An exposed isoleucine sits on the β-sheet of NEDD8, a ubiquitin-like protein, amid a hydrophobic patch bordered by basic side chains. This is the site facing the binder, a nanobody. Every structure here is computed, and every effect reflects a model's judgement of the interface, not a measurement.

Target: MLIKVKTLTGKEIELDIESGDKVERIKEKVEEKEGIPPAQQRLIFAGKQMNEDKTAADYKVVGGSVLHLVLALRGGC

Starting nanobody: QVQLQESGGGLVQAGGSLRLSCAASGRTFSLETMGWFRQAPGKEREFVAAIWLQIGLTYDADSVKGRFAISRDNAKNTVYLQMNSLKPEDTAVYYCAADDDTLDASRPSGYAYWGQGTQVTVSS

Here is the predicted structure of the unmutated complex.
Amino acid sequence: MLIKVKTLTGKEIELDIESGDKVERIKEKVEEKEGIPPAQQRLIFAGKQMNEDKTAADYKVVGGSVLHLVLALRGGC
Amino acid sequence: QVQLQESGGGLVQAGGSLRLSCAASGRTFSLETMGWFRQAPGKEREFVAAIWLQIGLTYDADSVKGRFAISRDNAKNTVYLQMNSLKPEDTAVYYCAADDDTLDASRPSGYAYWGQGTQVTVSS
């Protein structure tokens, strides 16, 4: 299924993913296109930060969904 | 390490508008999310709106969608809540919240830092 990731600059990149793909795999595909290491990525969907160990299906991501990318900031915990 | 100060509350007639401000001080460069919650007497604290400071992404509660808008001023570490078309049901203490790693922006448990609150009273 085709989804979009909206990057820090507002650019939308398109990814082809499976519903069973883990979020960590989605972050790897973002790295392939944008050069940002997965450890620095936070993906936001529907008001939540997506957990790497869960799948696209766990967050009810469907074709045409837009995920938002922010950088992990150092601080707090 | 982060202090939040709300301002802009007060008394307003139904249909009116108010703009709340929340100024963050301290170690603010690590903050990812700021948000607004409200609590009426005898009720649980309710999510109003949140903003991801890096990108300006907003997320609003359905009860205020189209009437309230959260915005930011990263140069001053301040967020705003523009409240339009106010109703008596909007009467509450409004709390600013912030966190550096918010897992669920709509839940109070997602925020480590809280302001003292500012009273908003909407008269009919």

Numbering is sequential along each chain and follows no antibody scheme. Each candidate makes changes to the working design, the best nanobody so far, and is compared with it.

## Candidate 1

Does phenylalanine in place of Ser30, with serine in place of Gly110, reduce affinity?

Prediction: No, affinity seems to increase, and both changes are kept. In CDR1, Ser30 rests against the target's Arg74, while Phe30 also reaches Leu73, plausibly covering more nonpolar surface. Position 110 in CDR3 makes no lasting contact either way, but the two effects are not separated.

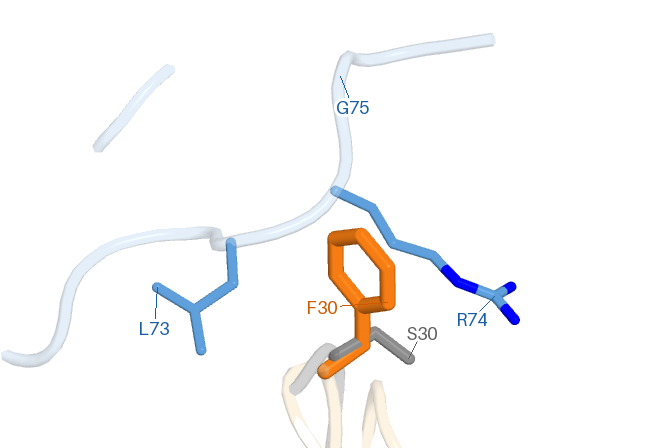
Phenylalanine in place of Ser30 near Leu73 and Arg74, with the old side chain gray, the new one orange and target residues blue. Only one of the repeated predictions is pictured each time, with dashes for its possible hydrogen bonds; the text follows the consensus of the predictions, so the two can differ.

## Candidate 2

Would passing over phenylalanine in place of Leu57 mean missing a better binder?

Prediction: No, binding declines. Leu57 in CDR2 lies against the target's Ile44, the exposed isoleucine, and His68. Phe57 keeps only His68, suggesting that a flat ring fits here less well.

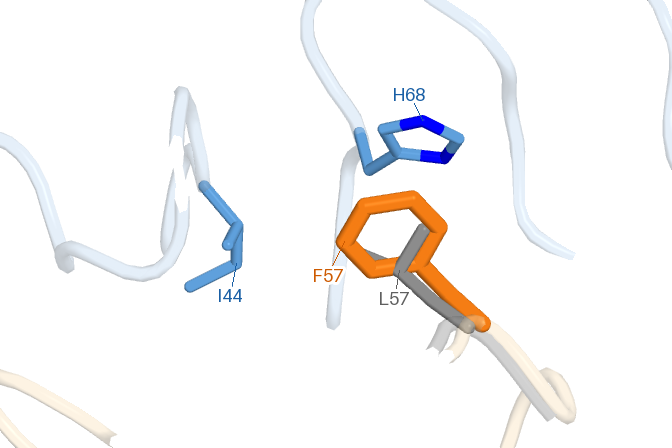
Phenylalanine in place of Leu57, with the target's Ile44 and His68.

## Candidate 3

Is phenylalanine in place of Tyr59, with leucine in place of Ala105, an improvement or a regression?

Prediction: A large regression, with no reliable binding position found. In the working design, Tyr59 in CDR2 covers the target's Ala46 and Gly47, and Ala105 in CDR3 hydrogen-bonds to Gly47, backbone to backbone. Leucine may crowd that close approach, though either change could be responsible.

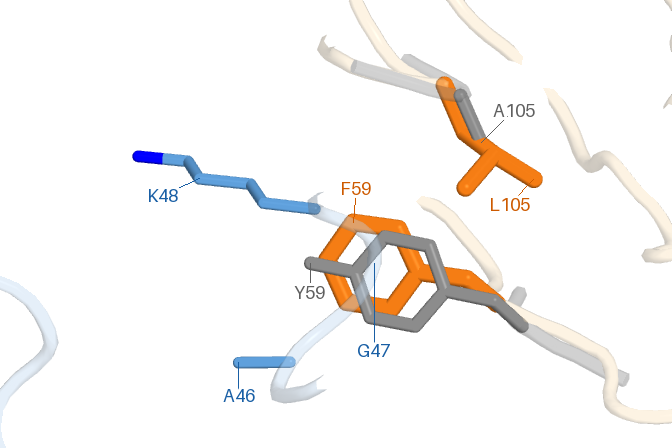
Phenylalanine in place of Tyr59 and leucine in place of Ala105, near the target's Ala46, Gly47 and Lys48.

## Candidate 4

Does asparagine in place of Asp101 make binding tighter or looser?

Prediction: Tighter, and Asn101 is kept. This CDR3 residue loses its salt bridge to the target's Arg42 but still lies against it and hydrogen-bonds to Gln49. The contacts don't explain the gain; perhaps a neutral amide is easier to bury in this acidic loop.

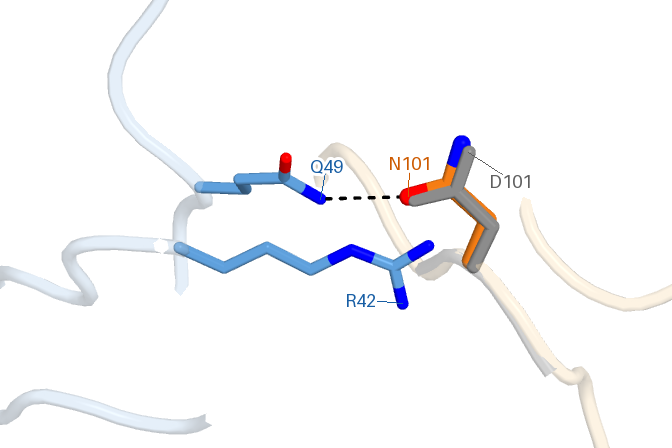
Asparagine in place of Asp101, with the target's Arg42 and Gln49.

## Candidate 5

With isoleucine in place of Leu31 and valine in place of Gln54, does the nanobody bind more tightly?

Prediction: No, far less tightly. Gln54 in CDR2 touches the target's Leu8 and Leu73 and hydrogen-bonds to the Leu71 backbone. Valine, short and nonpolar, only grazes Leu8, and neighbouring Ile55 loses the target's His68. Position 31 gives up just a faint touch on Leu73, so Gln54 looks the greater loss.

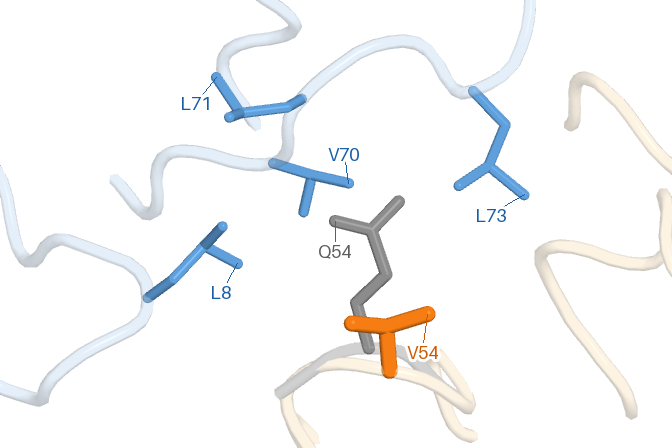
Valine in place of Gln54, with the target's Leu8, Val70, Leu71 and Leu73.

## Candidate 6

Should glutamine in place of Asp100, with glutamate in place of Leu103, be avoided?

Prediction: Yes, binding drops. Both CDR3 positions keep their backbone hydrogen bonds, 100 to the target's Arg42 and 103 to Gln49. However, Glu103 lacks leucine's packing against Gln49. That or the altered charges may outweigh a new hydrogen bond from the binder's Asn101 to Arg42.

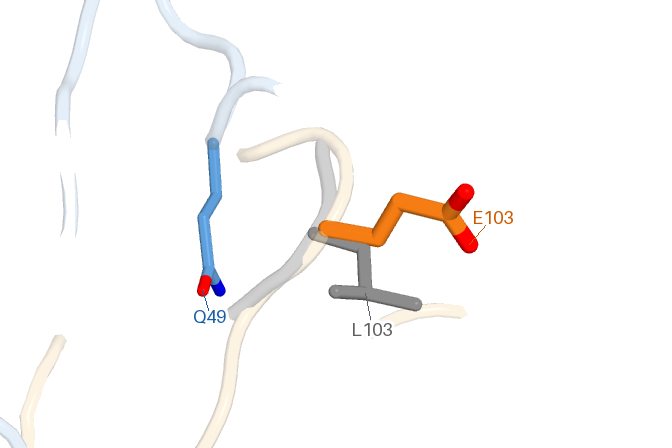
Glutamate in place of Leu103, beside the target's Gln49.

## Candidate 7

Does tryptophan in place of Tyr59, with tyrosine in place of Leu103, reduce affinity?

Prediction: No, affinity seems steady, and the working design stands. Trp59 still covers the target's Ala46 and Gly47, and Tyr103 preserves both the backbone bond and the packing with Gln49. Both rings appear to fit, although the binder's Gln54 slips off Leu73.

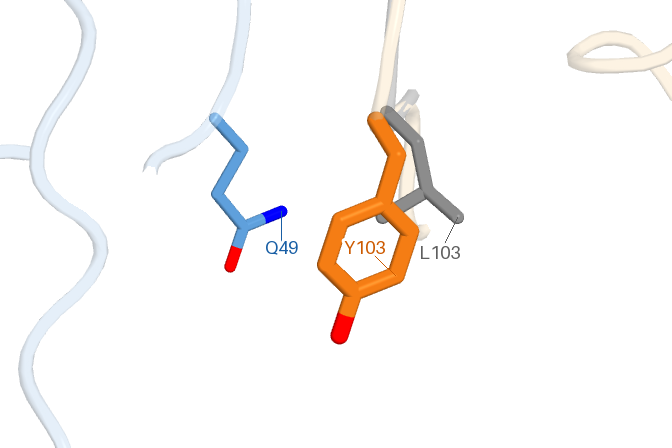
Tyrosine in place of Leu103, beside the target's Gln49.

## Candidate 8

Would skipping threonine in place of Leu57, with tyrosine in place of Asp104, mean missing a better binder?

Prediction: No, binding declines sharply, and the model cannot place the nanobody with confidence. Threonine may be too short to span the target's Ile44 and His68 as leucine does, while tyrosine removes a CDR3 negative charge beside Lys48. Either could matter.

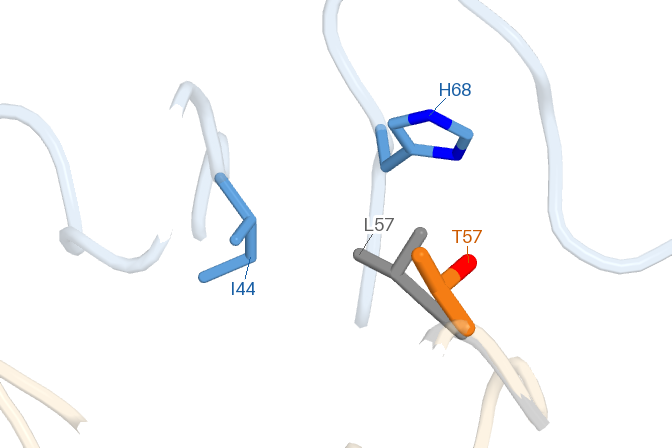
Threonine in place of Leu57, laid onto the earlier design's pose near the target's Ile44 and His68.

## Candidate 9

Is isoleucine in place of Leu103, with lysine in place of Ala105, an improvement or a regression?

Prediction: A large regression, leaving the binding position uncertain. The original residues pair their backbones with the target's Gln49 and Gly47. A bulky residue at 105 is again suspect, though isoleucine's branching could also disturb the loop.

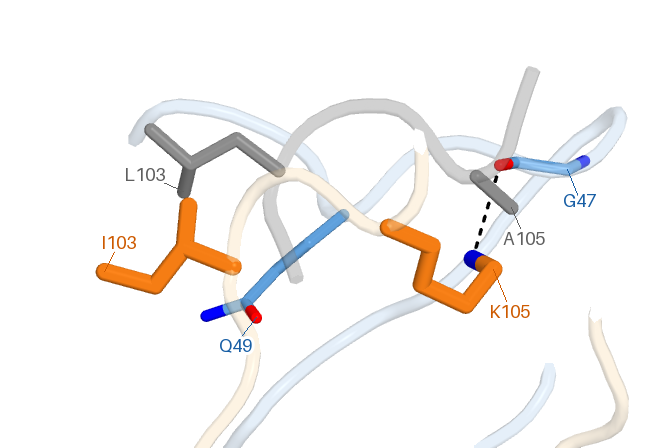
Isoleucine in place of Leu103 and lysine in place of Ala105, with the target's Gly47 and Gln49.

## Candidate 10

Does valine in place of Thr102, with tyrosine in place of Leu103, make binding tighter or looser?

Prediction: Tighter, and both changes are kept. Val102, like threonine, just brushes the target's Gln49, and Tyr103 retains leucine's contacts there. Elsewhere, the binder's Gln54 gains contact with Val70. The local contacts offer no clear explanation, and neither change can claim the credit.

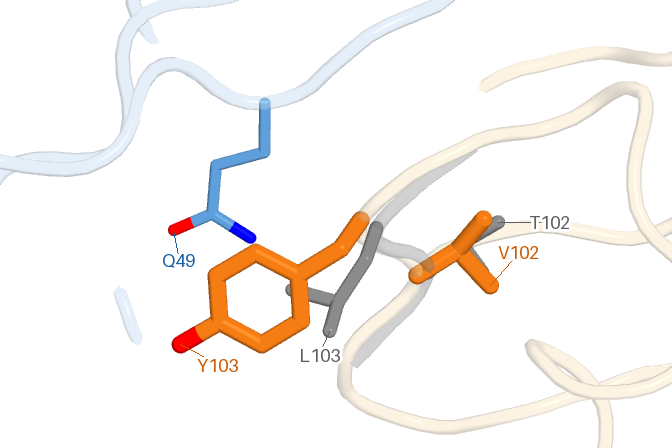
Valine in place of Thr102 and tyrosine in place of Leu103, beside the target's Gln49.

## Candidate 11

With lysine in place of Tyr59 and phenylalanine in place of Asp100, does the nanobody bind more tightly?

Prediction: No, far less tightly. Lys59 touches the target's Gly47 but loses Ala46, while Phe100 keeps the backbone bond to Arg42. Both changes also make the binder more positive, which probably suits this basic site poorly.

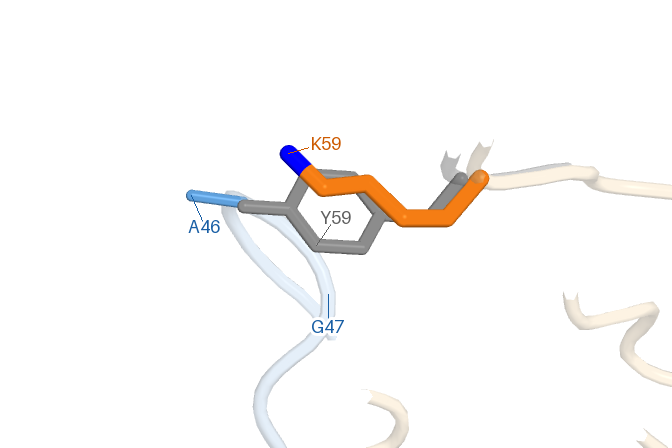
Lysine in place of Tyr59, with the target's Ala46 and Gly47.

## Candidate 12

Should isoleucine in place of Tyr59 be avoided?

Prediction: Yes, binding drops. Ile59 keeps the target's Gly47 but misses Ala46, and the binder's Leu57 loses Ile44. This lone change suggests that a broad ring covers the loop better and may support its neighbour.

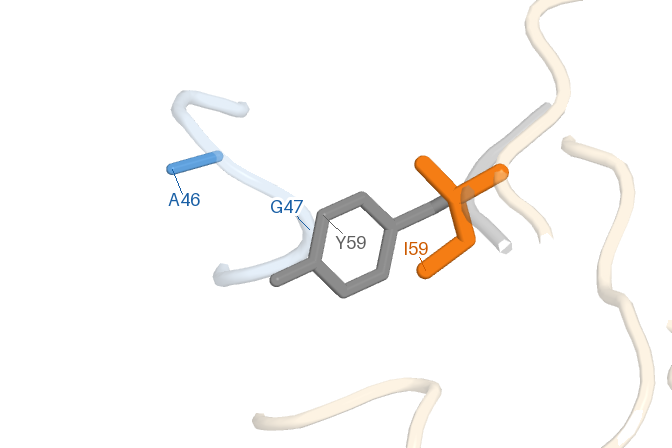
Isoleucine in place of Tyr59, with the target's Ala46 and Gly47.

## Candidate 13

Does arginine in place of Asp104 reduce affinity?

Prediction: Yes, affinity seems to decrease. Aspartate rests against the target's Lys48, whereas arginine brings a like charge close to it. Repulsion may shift the binder, since its Gln54 loses Val70 and its Ile55 loses His68.

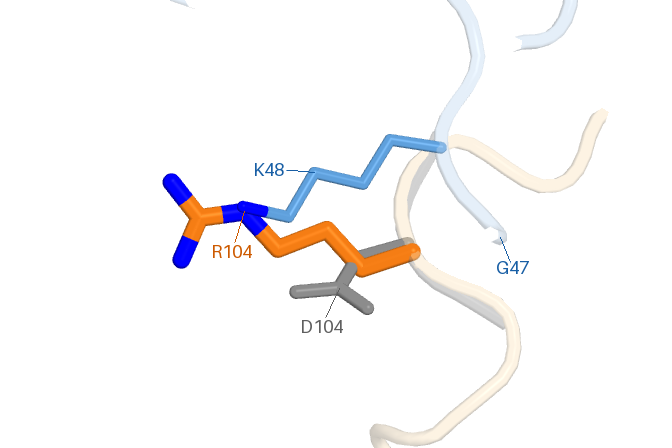
Arginine in place of Asp104, with the target's Gly47 and Lys48.

## Candidate 14

Would leaving out histidine in place of Phe30, with glutamine in place of Trp52, mean missing a better binder?

Prediction: No, binding declines steeply. His30 retains contact with the target's Arg74. In CDR2, Trp52 spans Ile44 and Gly47, but glutamine reaches only Ile44. The binder's Leu57 also loses Ile44, and Tyr59 loses Ala46, so the tryptophan may organize this cluster, though histidine could share the blame.

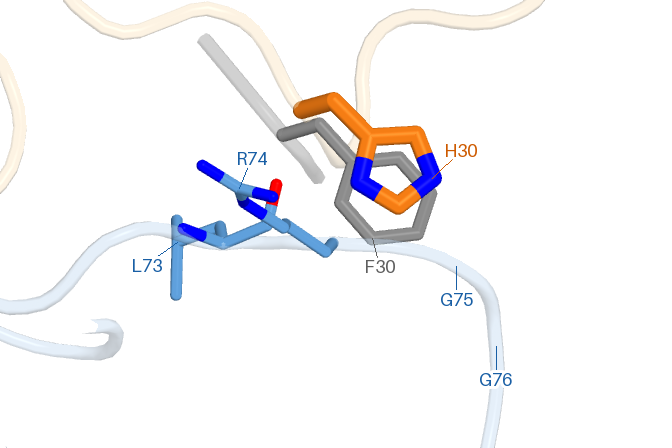
Histidine in place of Phe30, near the target's Leu73, Arg74 and Gly75.

## Candidate 15

Is serine in place of Phe30, with aspartate in place of Asn101, an improvement or a regression?

Prediction: A large regression. Both changes restore starting residues. Ser30 lacks the ring's contact with the target's Arg74 and only skims Leu73. Asp101 regains its salt bridge to Arg42, yet, as in candidate 4, the design with that bridge fares worse.

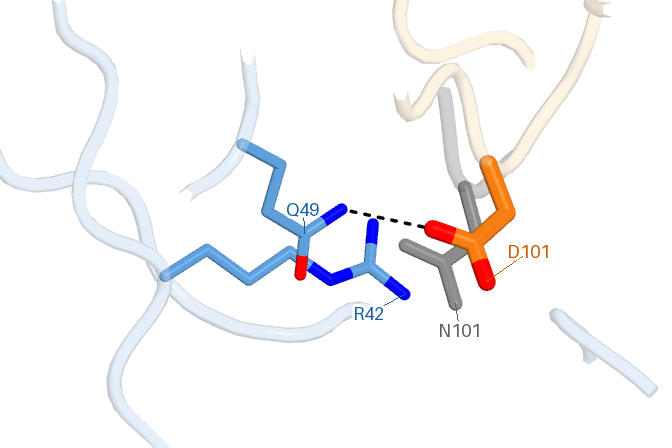
Aspartate in place of Asn101, with the target's Arg42 and Gln49.

## Candidate 16

Does serine in place of Ala105 make binding tighter or looser?

Prediction: Neither; it binds about as well, and alanine stays. Serine preserves the backbone pairing with the target's Gly47 and adds another hydrogen bond to that backbone. Small size seems to matter more than the extra bond.

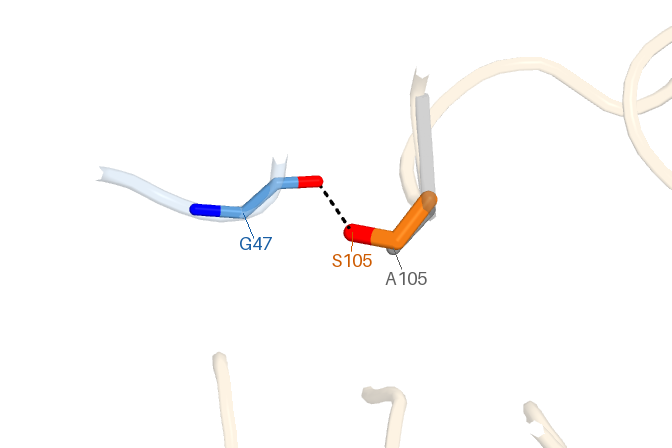
Serine in place of Ala105, beside the target's Gly47.

## Candidate 17

With aspartate in place of Glu32 and serine in place of Arg107, does the nanobody bind more tightly?

Prediction: Yes, more tightly, and both changes are kept. The shorter Asp32 in CDR1 maintains the salt bridge to the target's Arg42, and the binder's Asn101 gains a hydrogen bond to that arginine. Position 107 in CDR3 has no persistent contact before or after, but shedding its positive charge may contribute.

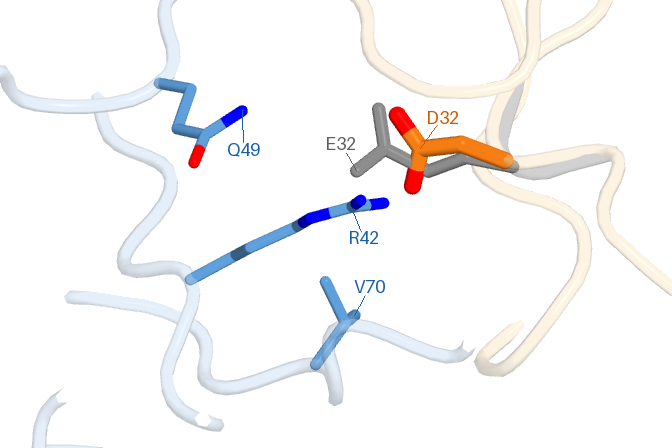
Aspartate in place of Glu32, with the target's Arg42, Gln49 and Val70.

## Candidate 18

Should phenylalanine in place of Tyr59, with arginine in place of Tyr103, be avoided?

Prediction: Not necessarily; the pair is neutral and is not adopted. Phe59 still covers the target's Ala46 and Gly47, pointing to Leu105 as the trouble in candidate 3. Arg103 keeps tyrosine's contacts with Gln49 and adds a hydrogen bond, while the binder's Asn101 loses its bond to Arg42.

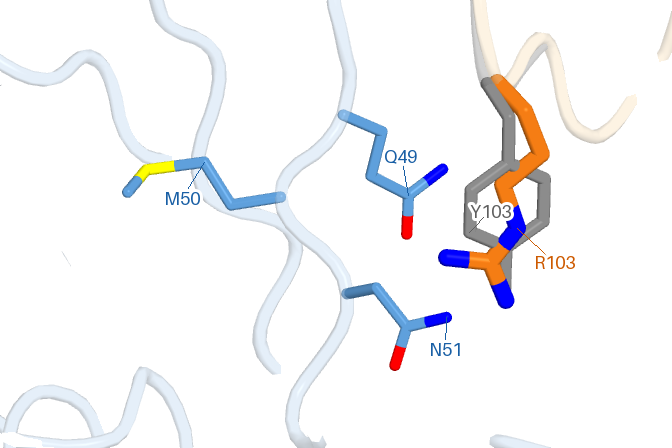
Arginine in place of Tyr103, with the target's Gln49, Met50 and Asn51.

## What the target wants

Candidate 17 is the best overall, with a confidently modelled interface and far better predicted binding than the start. It carries Phe30, Asp32, Asn101, Val102, Tyr103, Ser107 and Ser110.

Final nanobody: QVQLQESGGGLVQAGGSLRLSCAASGRTFFLDTMGWFRQAPGKEREFVAAIWLQIGLTYDADSVKGRFAISRDNAKNTVYLQMNSLKPEDTAVYYCAADDNVYDASSPSSYAYWGQGTQVTVSS

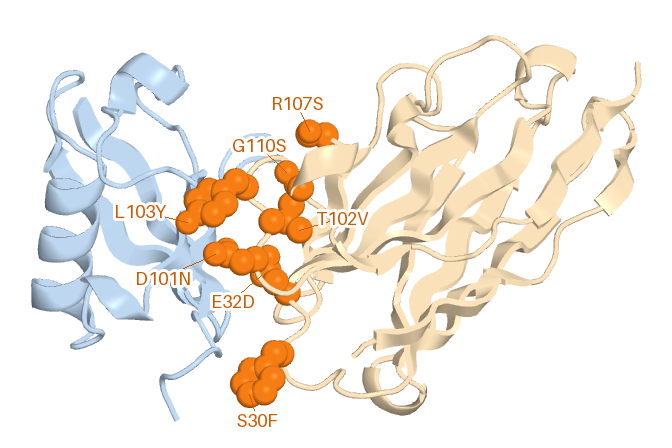
The final complex, with the target pale blue, the binder pale orange and side chains that differ from the start as orange spheres.

The predictions favor covering the target's Leu8, Ile44, His68 and Val70 with the binder's Trp52, Ile55 and Leu57, while Gln54 hydrogen-bonds to the Leu71 backbone. They favor an aromatic ring at 59 over Ala46 and Gly47, and phenylalanine at 30 against Leu73 and Arg74.

Around this patch, the binder's Asp32, Asp100 and Asp104 form modelled salt bridges with Arg42, Arg74 and Lys48 respectively, but position 101 does better with neutral asparagine. CDR3 pairs its backbone with the target's Gln49 and Gly47, apparently needing a side chain at 103 that lies along Gln49 and a small one at 105.

The predictions argue against bulk at 105, positive charge at 104, a non-aromatic residue at 59 and phenylalanine at 57. On the weaker evidence of paired changes, they also discourage shrinking Trp52, Gln54 or Leu57.